Interviewer: The target is a PBP superfamily domain-containing protein: MLAVVLWCCTVKSAAASTVVVNNSVVLDKLTSAQLRSIFTMRQIQWPDGSPIYVVVLPDDSAEHQRFSREQLRLFPYQLTNIWDRQSFSGTASRPWLAKDQAHMMELLRTTPGSIGYVEQYQADPAVKEVRIE

The starting binder is an antibody Fv: VH: QVQLQQPGAELVKPGASVKLSCKASGYTFTSYVMNWVKQRPGQGLEWIGNIFPEDGDTNYNERFKSKATLTVDTSSSTAYMQLSSLTSDDSAVYYCARNDDELLAMAYWGQGTLVTVSA VL: EIVMTQAAPSVPVTPGESVSISCRSSKSLVTSGGEGPLYWFLQRPGQSPQLLIYRYSDRYSGVPDRFSGSGSGTAFTLRISRVEAEDVGVYYCLQDMEEPYTFGAGTKLELK

In silico complex, binder last:
């Protein structure tokens, strides 16, 4: 009896990704299409011509899986396939890899032009949240 | 509610081109990848490629890269596939197919367009 | 290119029997995230394909529980318990792990 009730209570939890950029990035919002273009490395420059530095978490991390599926509308393996294709063709470099969310925030704080994502975002003056529309 | 409407048939001459349409309704057209699939009579299914309607980015099966051109018209919520330099090998049913909300491959299919290439 | 092999082109069946349809991939379909890029489709005569199974074994919405999928790595099976007349058609496996996405050649389920 109680096990069935506890099972139902654990199903509803959801974590939302927050897209975060270094403060040097001028914009504060992106469309879903722009976000996908950036993270698939099809867009490699900000509007002012400065380079975009994309930072991602490991493929098997729960945070990356949620971000890729919910925000990019791609399975992580599909996103990796896109990166591999573009890297081999010389069109773009692969994203930088952060080992965890603390490392993600450190890279975002210290790298002008960088973009990444975290869950449970805490405000930091070196970075800013980007709203996805 | 999700619907992908395709014309039932196209009769075309060898050497010509044809542009097949797939009109989407019941969802936000730009939010989902559209796939195209070929099925020759009595044969299996072949993935031709797909297109991201938001930006027009395409991925092709190399076998179809010189045959098929995928485009979209977001104002009419319509995906297109142009087939060029038609031969009898191009006689087939062509489907459009959309992934679902959970990214599952080709969960929604059009009815297919039968292309017949005849002298 | 990943080749998907369905060795049996057809399987005859009597209604009420159970059958299994096999599919093999030329490359392991394991992903680091456990997404399971293996699908099963049914195409009934005169109809478009319809999605039955995703992620090796998960039934799509509205698919009866007499359809079940199993397998991992390079070998996959679709099992249909208590076959009904409406189950007649061609069954295809699909992988979407790598482009080009590829289907097996299909296995036709026929009534005896």
């Amino acid at each position: 009896m109680l096990a069935v009730v506890l099972w139902c209570c654990t199903v509803k939890s959801a974590a939302a990704s927050t897209v975060v950029v270094n403060n040097s990035v001028v914009l504060d919002k992106l469309t879903s299409a722009q976000l996908r273009s950036i993270f698939t490395m099809r867009q490699i420059q900000w509007p002012d011509g400065s380079p975009i530095y994309v930072v991602v978490l490991p493929d098997d991390s729960a945070e990356h899986q949620r971000f890729s599926r919910e925000q990019l509308r791609l399975f992580p393996y599909q996103l990796t396939n896109i990166w591999d294709r573009q890297s081999f063709s010389g069109t773009a470099s692969r994203p930088w890899l952060a080992k965890d969310q603390a490392h993600m925030m450190e890279l975002l704080r210290t790298t002008p032009g960088s973009i990444g994502y975290v869950e449970q975002y805490q405000a930091d003056p070196a970075v800013k949240e980007v709203r996805i529309e | 509610q999700v619907q992908l409407q395709q014309p039932g048939a196209e009769l075309v001459k060898p050497g010509a081109s044809v542009k097949l349409s797939c009109k989407a309704s019941g969802y936000t057209f730009t939010s989902y990848v559209m796939n195209w699939v070929k099925q020759r009579p009595g044969q299996g299914l072949e993935w031709i490629g797909n297109i991201f309607p938001e930006d027009g980015d395409t991925n092709y099966n190399e076998r179809f890269k010189s045959k098929a051109t995928l485009t979209v018209d977001t104002s009419s919520s319509t995906a297109y596939m142009q087939l060029s330099s038609l031969t009898s090998d191009d006689s087939a049913v062509y489907y459009c197919a959309r992934n679902d909300d959970e990214l599952l491959a080709m969960a929604y299919w059009g009815q297919g367009t039968l292309v017949t290439v005849s002298a | 290119e990943i080749v998907m092999t369905q060795a049996a082109p057809s399987v005859p069946v009597t209604p009420g029997e159970s059958v299994s349809i096999s599919c093999r991939s030329s490359k392991s379909l394991v992903t680091s995230g456990g997404e399971g890029p293996l699908y099963w489709f049914l195409q009934r005569p005169g109809q478009s394909p319809q999605l039955l199974i995703y992620r090796y074994s998960d039934r799509y919405s509205g698919v009866p529980d007499r359809f079940s999928g199993s397998g991992s790595g390079t070998a996959f099976t679709l099992r249909i318990s208590r076959v009904e007349a409406e189950d007649v058609g061609v069954y295809y496996c699909l992988q979407d792990m790598e482009e080009p996405y590829t289907f097996g050649a299909g296995t036709k389920l026929e009534l005896k």

How does it sit?

Designer: With each chain numbered sequentially, heavy-chain E54 and D55 form salt bridges with target R36 and R42 respectively, and heavy-chain L103 rests against target R69, R73, L74 and F75. Light-chain loops surround target Y77. These structures and all the binding outcomes are computed, not measured.

Interviewer: Is heavy-chain L104D with light-chain S32Y stronger, weaker or no different?

Designer: Predicted weaker, so the starting design stays. Heavy-chain L104 only grazes target F75, as light-chain S32 does target D59 and D60. Those faint contacts explain little, and the mutant cannot be placed reliably.

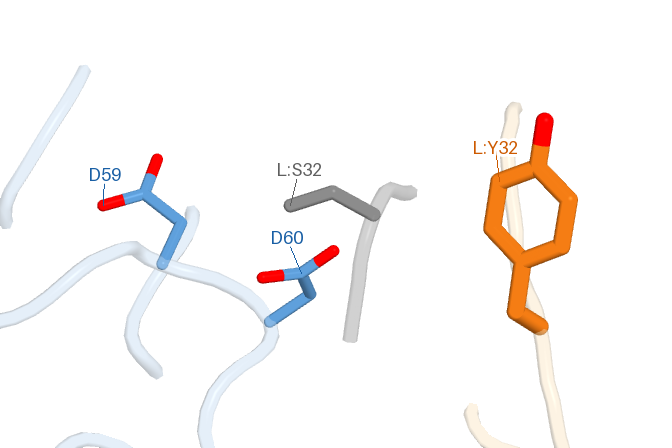
Light-chain S32Y is overlaid on the earlier pose near target D59 and D60, with the old side chain gray, the new orange and target residues blue. Here and below, any dashes link polar atoms that lie close in one sampled model; some don't hold up in repeat predictions, and the text doesn't count them.

Interviewer: Can heavy-chain N59D with light-chain Y39D out-bind the start?

Designer: No, it is predicted to fall far short. Heavy-chain N59 hydrogen-bonds to target R85, and light-chain Y39 skims target F75 and Y77. A charge beside those rings may be costly, but the new pose is uncertain and neither change is isolated.

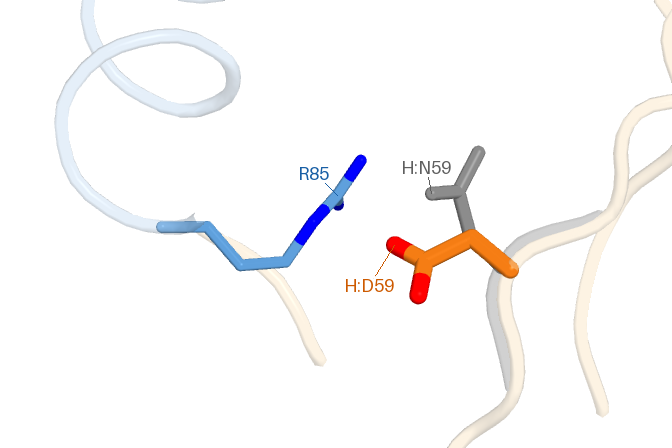
Heavy-chain N59D is overlaid on the earlier pose near target R85.

Interviewer: Does heavy-chain E102V bind less well than the start?

Designer: Yes, far less well in the prediction, with no dependable pose. This CDR-H3 glutamate only brushes target R69, R73 and F75, but its charge may complement the arginines, which valine cannot do.

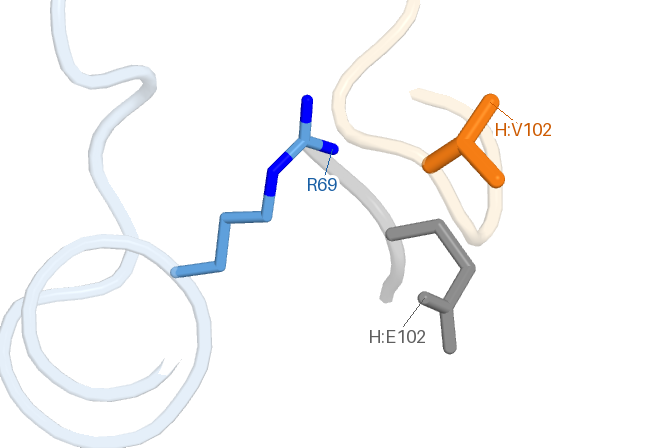
Heavy-chain E102V is shown with target R69.

Interviewer: Does heavy-chain L103I with light-chain Y39L strengthen or weaken the complex?

Designer: It greatly weakens the modelled complex and leaves the pose unresolved. Isoleucine branches closer to the backbone and may fit leucine's place around target L74 and F75 poorly. Losing the light-chain tyrosine could also be responsible.

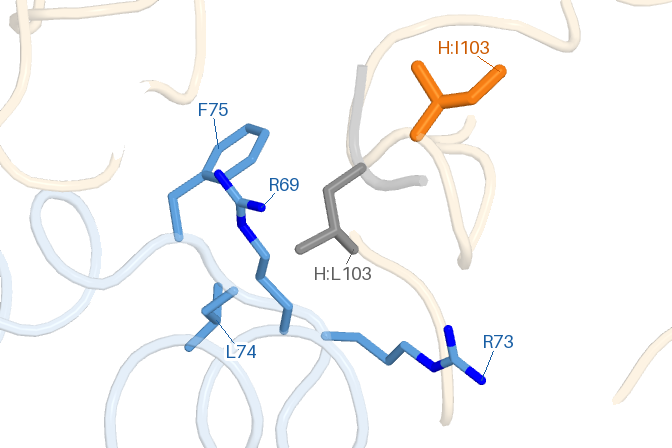
Heavy-chain L103I is shown with target R69, R73, L74 and F75.

Interviewer: Where does light-chain P37T belong: stronger, weaker or unchanged?

Designer: Far weaker, as computed. This CDR-L1 proline lies against target Y77 and may also hold its loop in shape. The threonine's contacts are uncertain, and the start remains the best design so far.

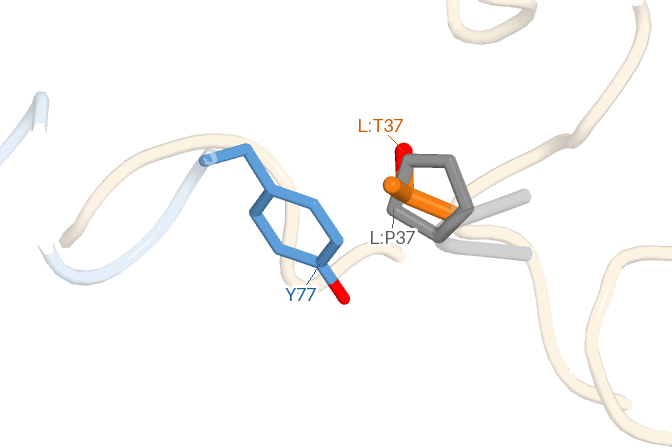
Light-chain P37T is overlaid on the earlier pose near target Y77.

Interviewer: Can heavy-chain D57E and L104K together out-bind it?

Designer: Yes, they are predicted to, and both carry forward. In CDR-H2, D57 pairs with target R42, while the longer glutamate reaches target R36 too. Heavy-chain K104, like the leucine, hardly meets target F75. Elsewhere, gains include a salt bridge from light-chain E35 to target R69, while heavy-chain E54 loses its bridge to target R36 and heavy-chain F52 leaves target L74. Extra reach plausibly helps, but neither change can take sole credit.

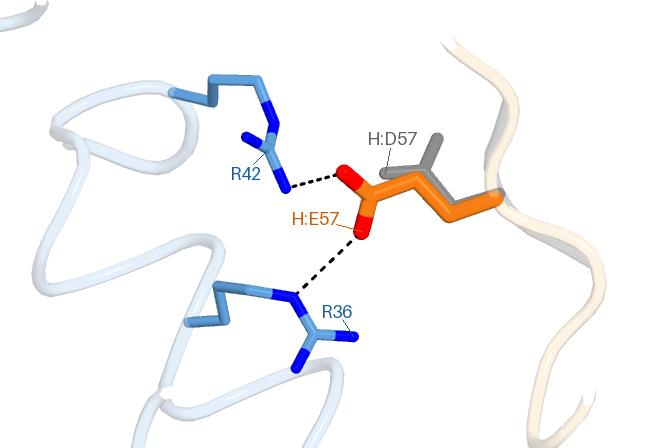
Heavy-chain D57E is shown with target R36 and R42, with the old binder overlaid on the new pose.

Interviewer: Does adding heavy-chain E102M make that design bind less well?

Designer: Yes, predicted binding drops sharply, so it is discarded. The glutamate lightly touches target R69 and F75, and methionine's placement is unclear. Valine and methionine both remove the charge, suggesting that it matters here.

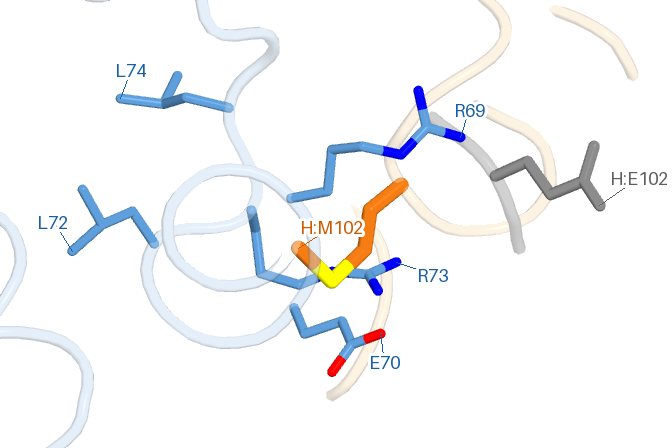
Heavy-chain E102M is overlaid on the earlier pose near target R69, E70, L72, R73 and L74.

Interviewer: Does heavy-chain F52I with light-chain E35Y strengthen or weaken binding?

Designer: It weakens predicted binding greatly, with no trustworthy pose. Heavy-chain F52 leans on target R36, while light-chain E35 bridges to target R69 and lies against target F75 and Y77. Losing either the ring or the charge could account for it.

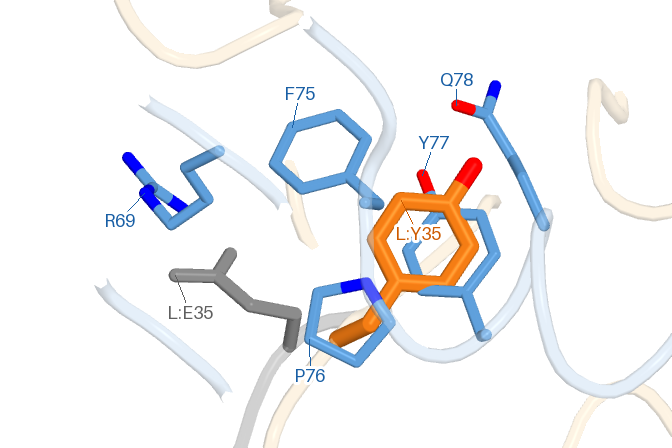
Light-chain E35Y is overlaid on the earlier pose near target R69, F75, P76, Y77 and Q78.

Interviewer: Is heavy-chain F52R alone stronger, weaker or the same?

Designer: Predicted far weaker. Its position is uncertain, but it replaces a ring resting on target R36 with a positive charge, which that arginine would probably repel.

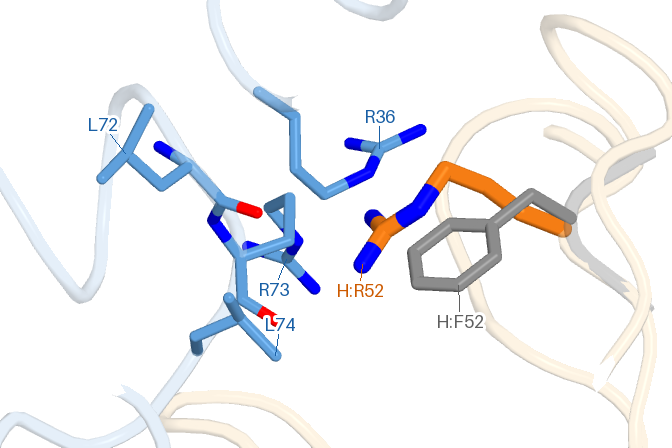
Heavy-chain F52R is overlaid on the earlier pose near target R36, L72, R73 and L74.

Interviewer: Can heavy-chain D101T with light-chain E98Q out-bind the best design so far?

Designer: No, it falls far short in the prediction. Heavy-chain position 101 loses its faint touch on target R73. In CDR-L3, Q98 keeps the glutamate's hydrogen bond to target N81 but no longer lies against target R85, and light-chain E35 loses its bridge to target R69. Removing two acids probably suits this arginine-rich surface poorly.

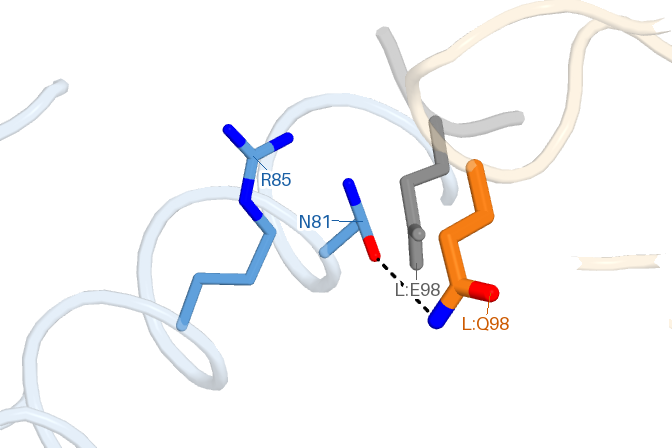
Light-chain E98Q is shown with target N81 and R85.

Interviewer: Does the mutant with heavy-chain E54D and D101E bind less well?

Designer: No, it is predicted to bind better and becomes the best design so far. Heavy-chain E54 only skims target S32 and E133, whereas the shorter aspartate forms salt bridges with target R36 and R73. Heavy-chain T30 also gains a backbone hydrogen bond to that R73, while heavy-chain E101 makes no lasting contact. This points toward position 54, though the changes are not separated.

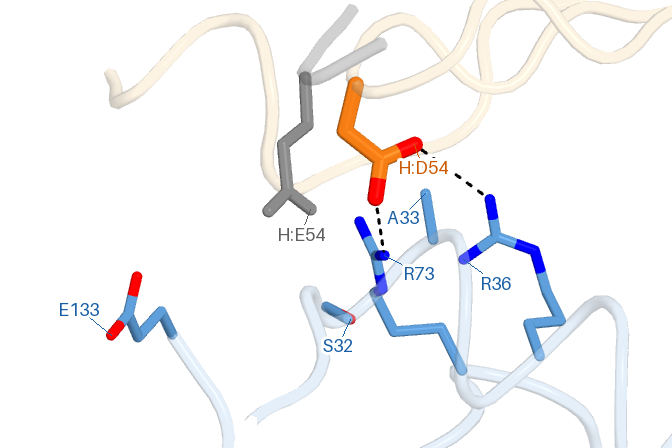
Heavy-chain E54D is shown with target S32, A33, R36, R73 and E133.

Interviewer: Does heavy-chain S31D with light-chain M97V strengthen or weaken that complex?

Designer: It weakens it in the model, so neither stays. Heavy-chain position 31 keeps its backbone hydrogen bond to target R73, and valine, like methionine, meets target Y77. Heavy-chain E102 loses a backbone hydrogen bond to target R69, but the contacts give no clear cause.

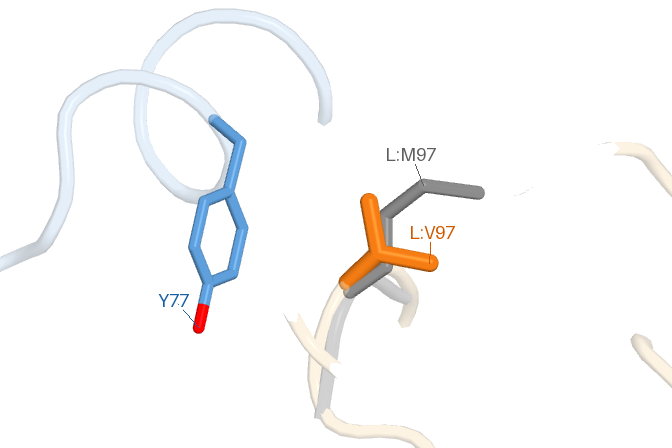
Light-chain M97V is shown with target Y77.

Interviewer: How would you sort light-chain T31L with P37A: stronger, weaker or unchanged?

Designer: Far weaker by prediction, with no settled pose. Both original residues press against target Y77. The earlier threonine mutant suggests that losing proline contributes, though the bulkier leucine may too.

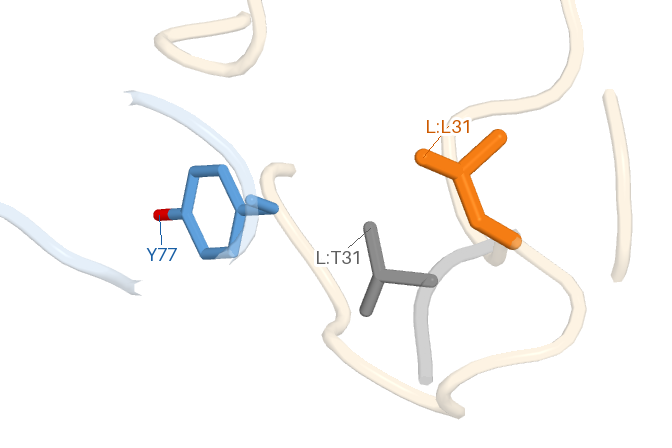
Light-chain T31L is overlaid on the earlier pose near target Y77.

Interviewer: Can heavy-chain L103D out-bind the best design so far?

Designer: No, its computed binding is far poorer and its placement doubtful. Leucine nestles among target R69, R73, L74 and F75. Despite the arginines, this spot seems to need a well-fitting nonpolar side chain, and burying aspartate would mean stripping water from a charge.

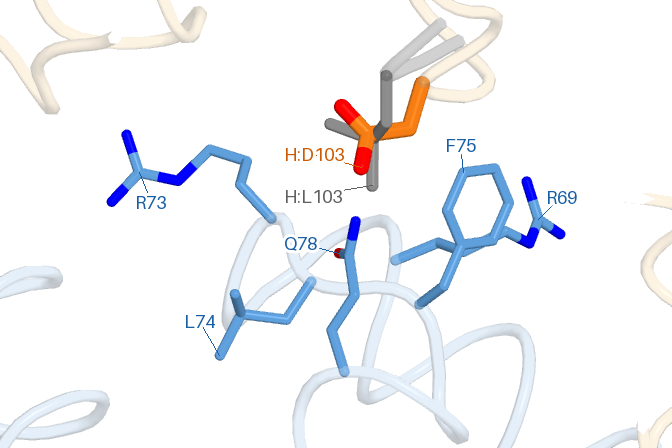
Heavy-chain L103D is shown with target R69, R73, L74, F75 and Q78.

Interviewer: Does heavy-chain F52Y with light-chain P37R bind less well?

Designer: Yes, far less well as modelled, and its contacts are unresolved. Tyrosine retains a ring that could meet target R36, while arginine replaces the proline beside target Y77. The proline is again a suspect, but tyrosine's added hydroxyl cannot be cleared.

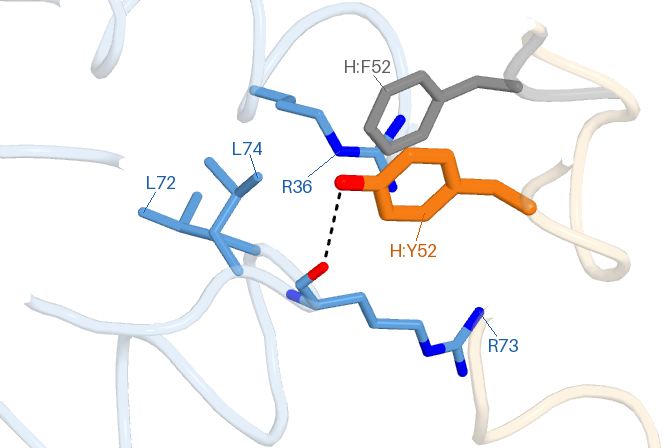
Heavy-chain F52Y is shown with target R36, L72, R73 and L74.

Interviewer: Does heavy-chain E57A with light-chain S32M strengthen or weaken the complex?

Designer: It weakens the predicted complex greatly. The glutamate bridges target R36 and R42, whereas alanine scarcely reaches R42. Light-chain position 32 grazes target D59 either way. The lost salt bridges are the likeliest cause, though backbone hydrogen bonds to target Q65 and R69 also disappear.

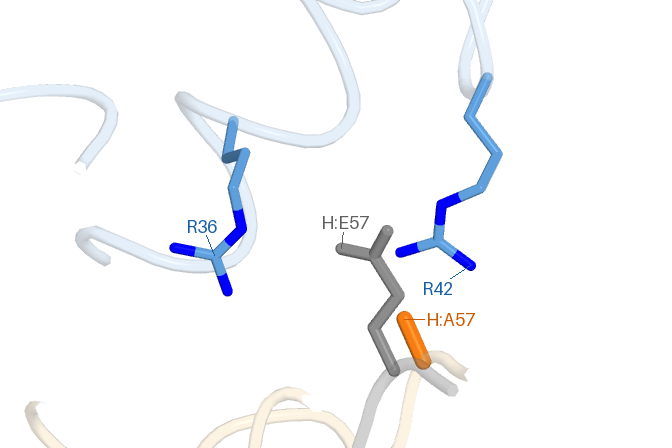
Heavy-chain E57A is shown with target R36 and R42.

Interviewer: Is heavy-chain F52W stronger, weaker or no different?

Designer: Predicted stronger, and it is kept. Phenylalanine rests on target R36, while tryptophan covers target R73 and L74 as well. Salt bridges form from heavy-chain D55 to target R42 and from light-chain E99 to target R85, although backbone hydrogen bonds to target R69 and R73 are lost. The broader ring probably fills this surface better.

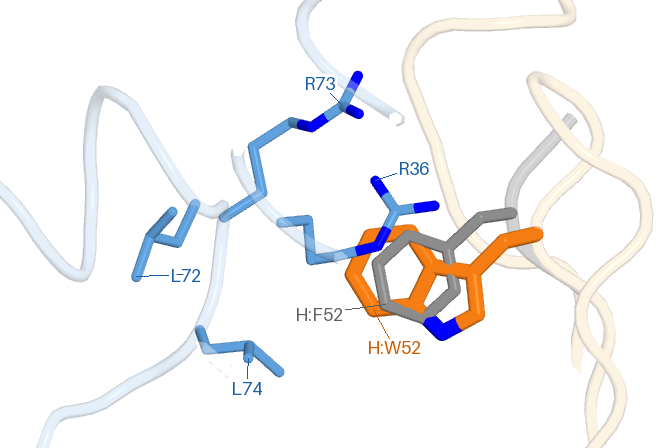
Heavy-chain F52W is shown with target R36, L72, R73 and L74.

Interviewer: Which design is best overall?

Designer: The one with heavy-chain F52W, E54D, D57E, D101E and L104K, and the original light chain. Its interface is confidently modelled, and it is predicted to bind far better than the start: VH: QVQLQQPGAELVKPGASVKLSCKASGYTFTSYVMNWVKQRPGQGLEWIGNIWPDDGETNYNERFKSKATLTVDTSSSTAYMQLSSLTSDDSAVYYCARNDEELKAMAYWGQGTLVTVSA VL: EIVMTQAAPSVPVTPGESVSISCRSSKSLVTSGGEGPLYWFLQRPGQSPQLLIYRYSDRYSGVPDRFSGSGSGTAFTLRISRVEAEDVGVYYCLQDMEEPYTFGAGTKLELK

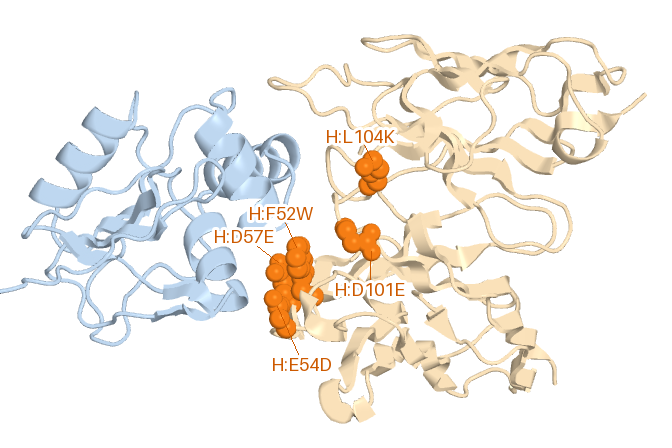
The final complex shows the target in pale blue and the binder in pale orange, with side chains that differ from the start as orange spheres.

Interviewer: What does this target want from a binder?

Designer: The predictions favor acids facing its arginines: heavy-chain D54, D55 and E57 around target R36 and R42, light-chain E35 at target R69, and light-chain E99 at target R85. They also favor a broad aromatic ring at heavy-chain 52, leucine at heavy-chain 103, and light-chain P37 and its neighbours kept around target Y77. They argue against charging heavy-chain 52 positively or 103 negatively, replacing that proline, or removing acids, even one with as little direct contact as heavy-chain E102.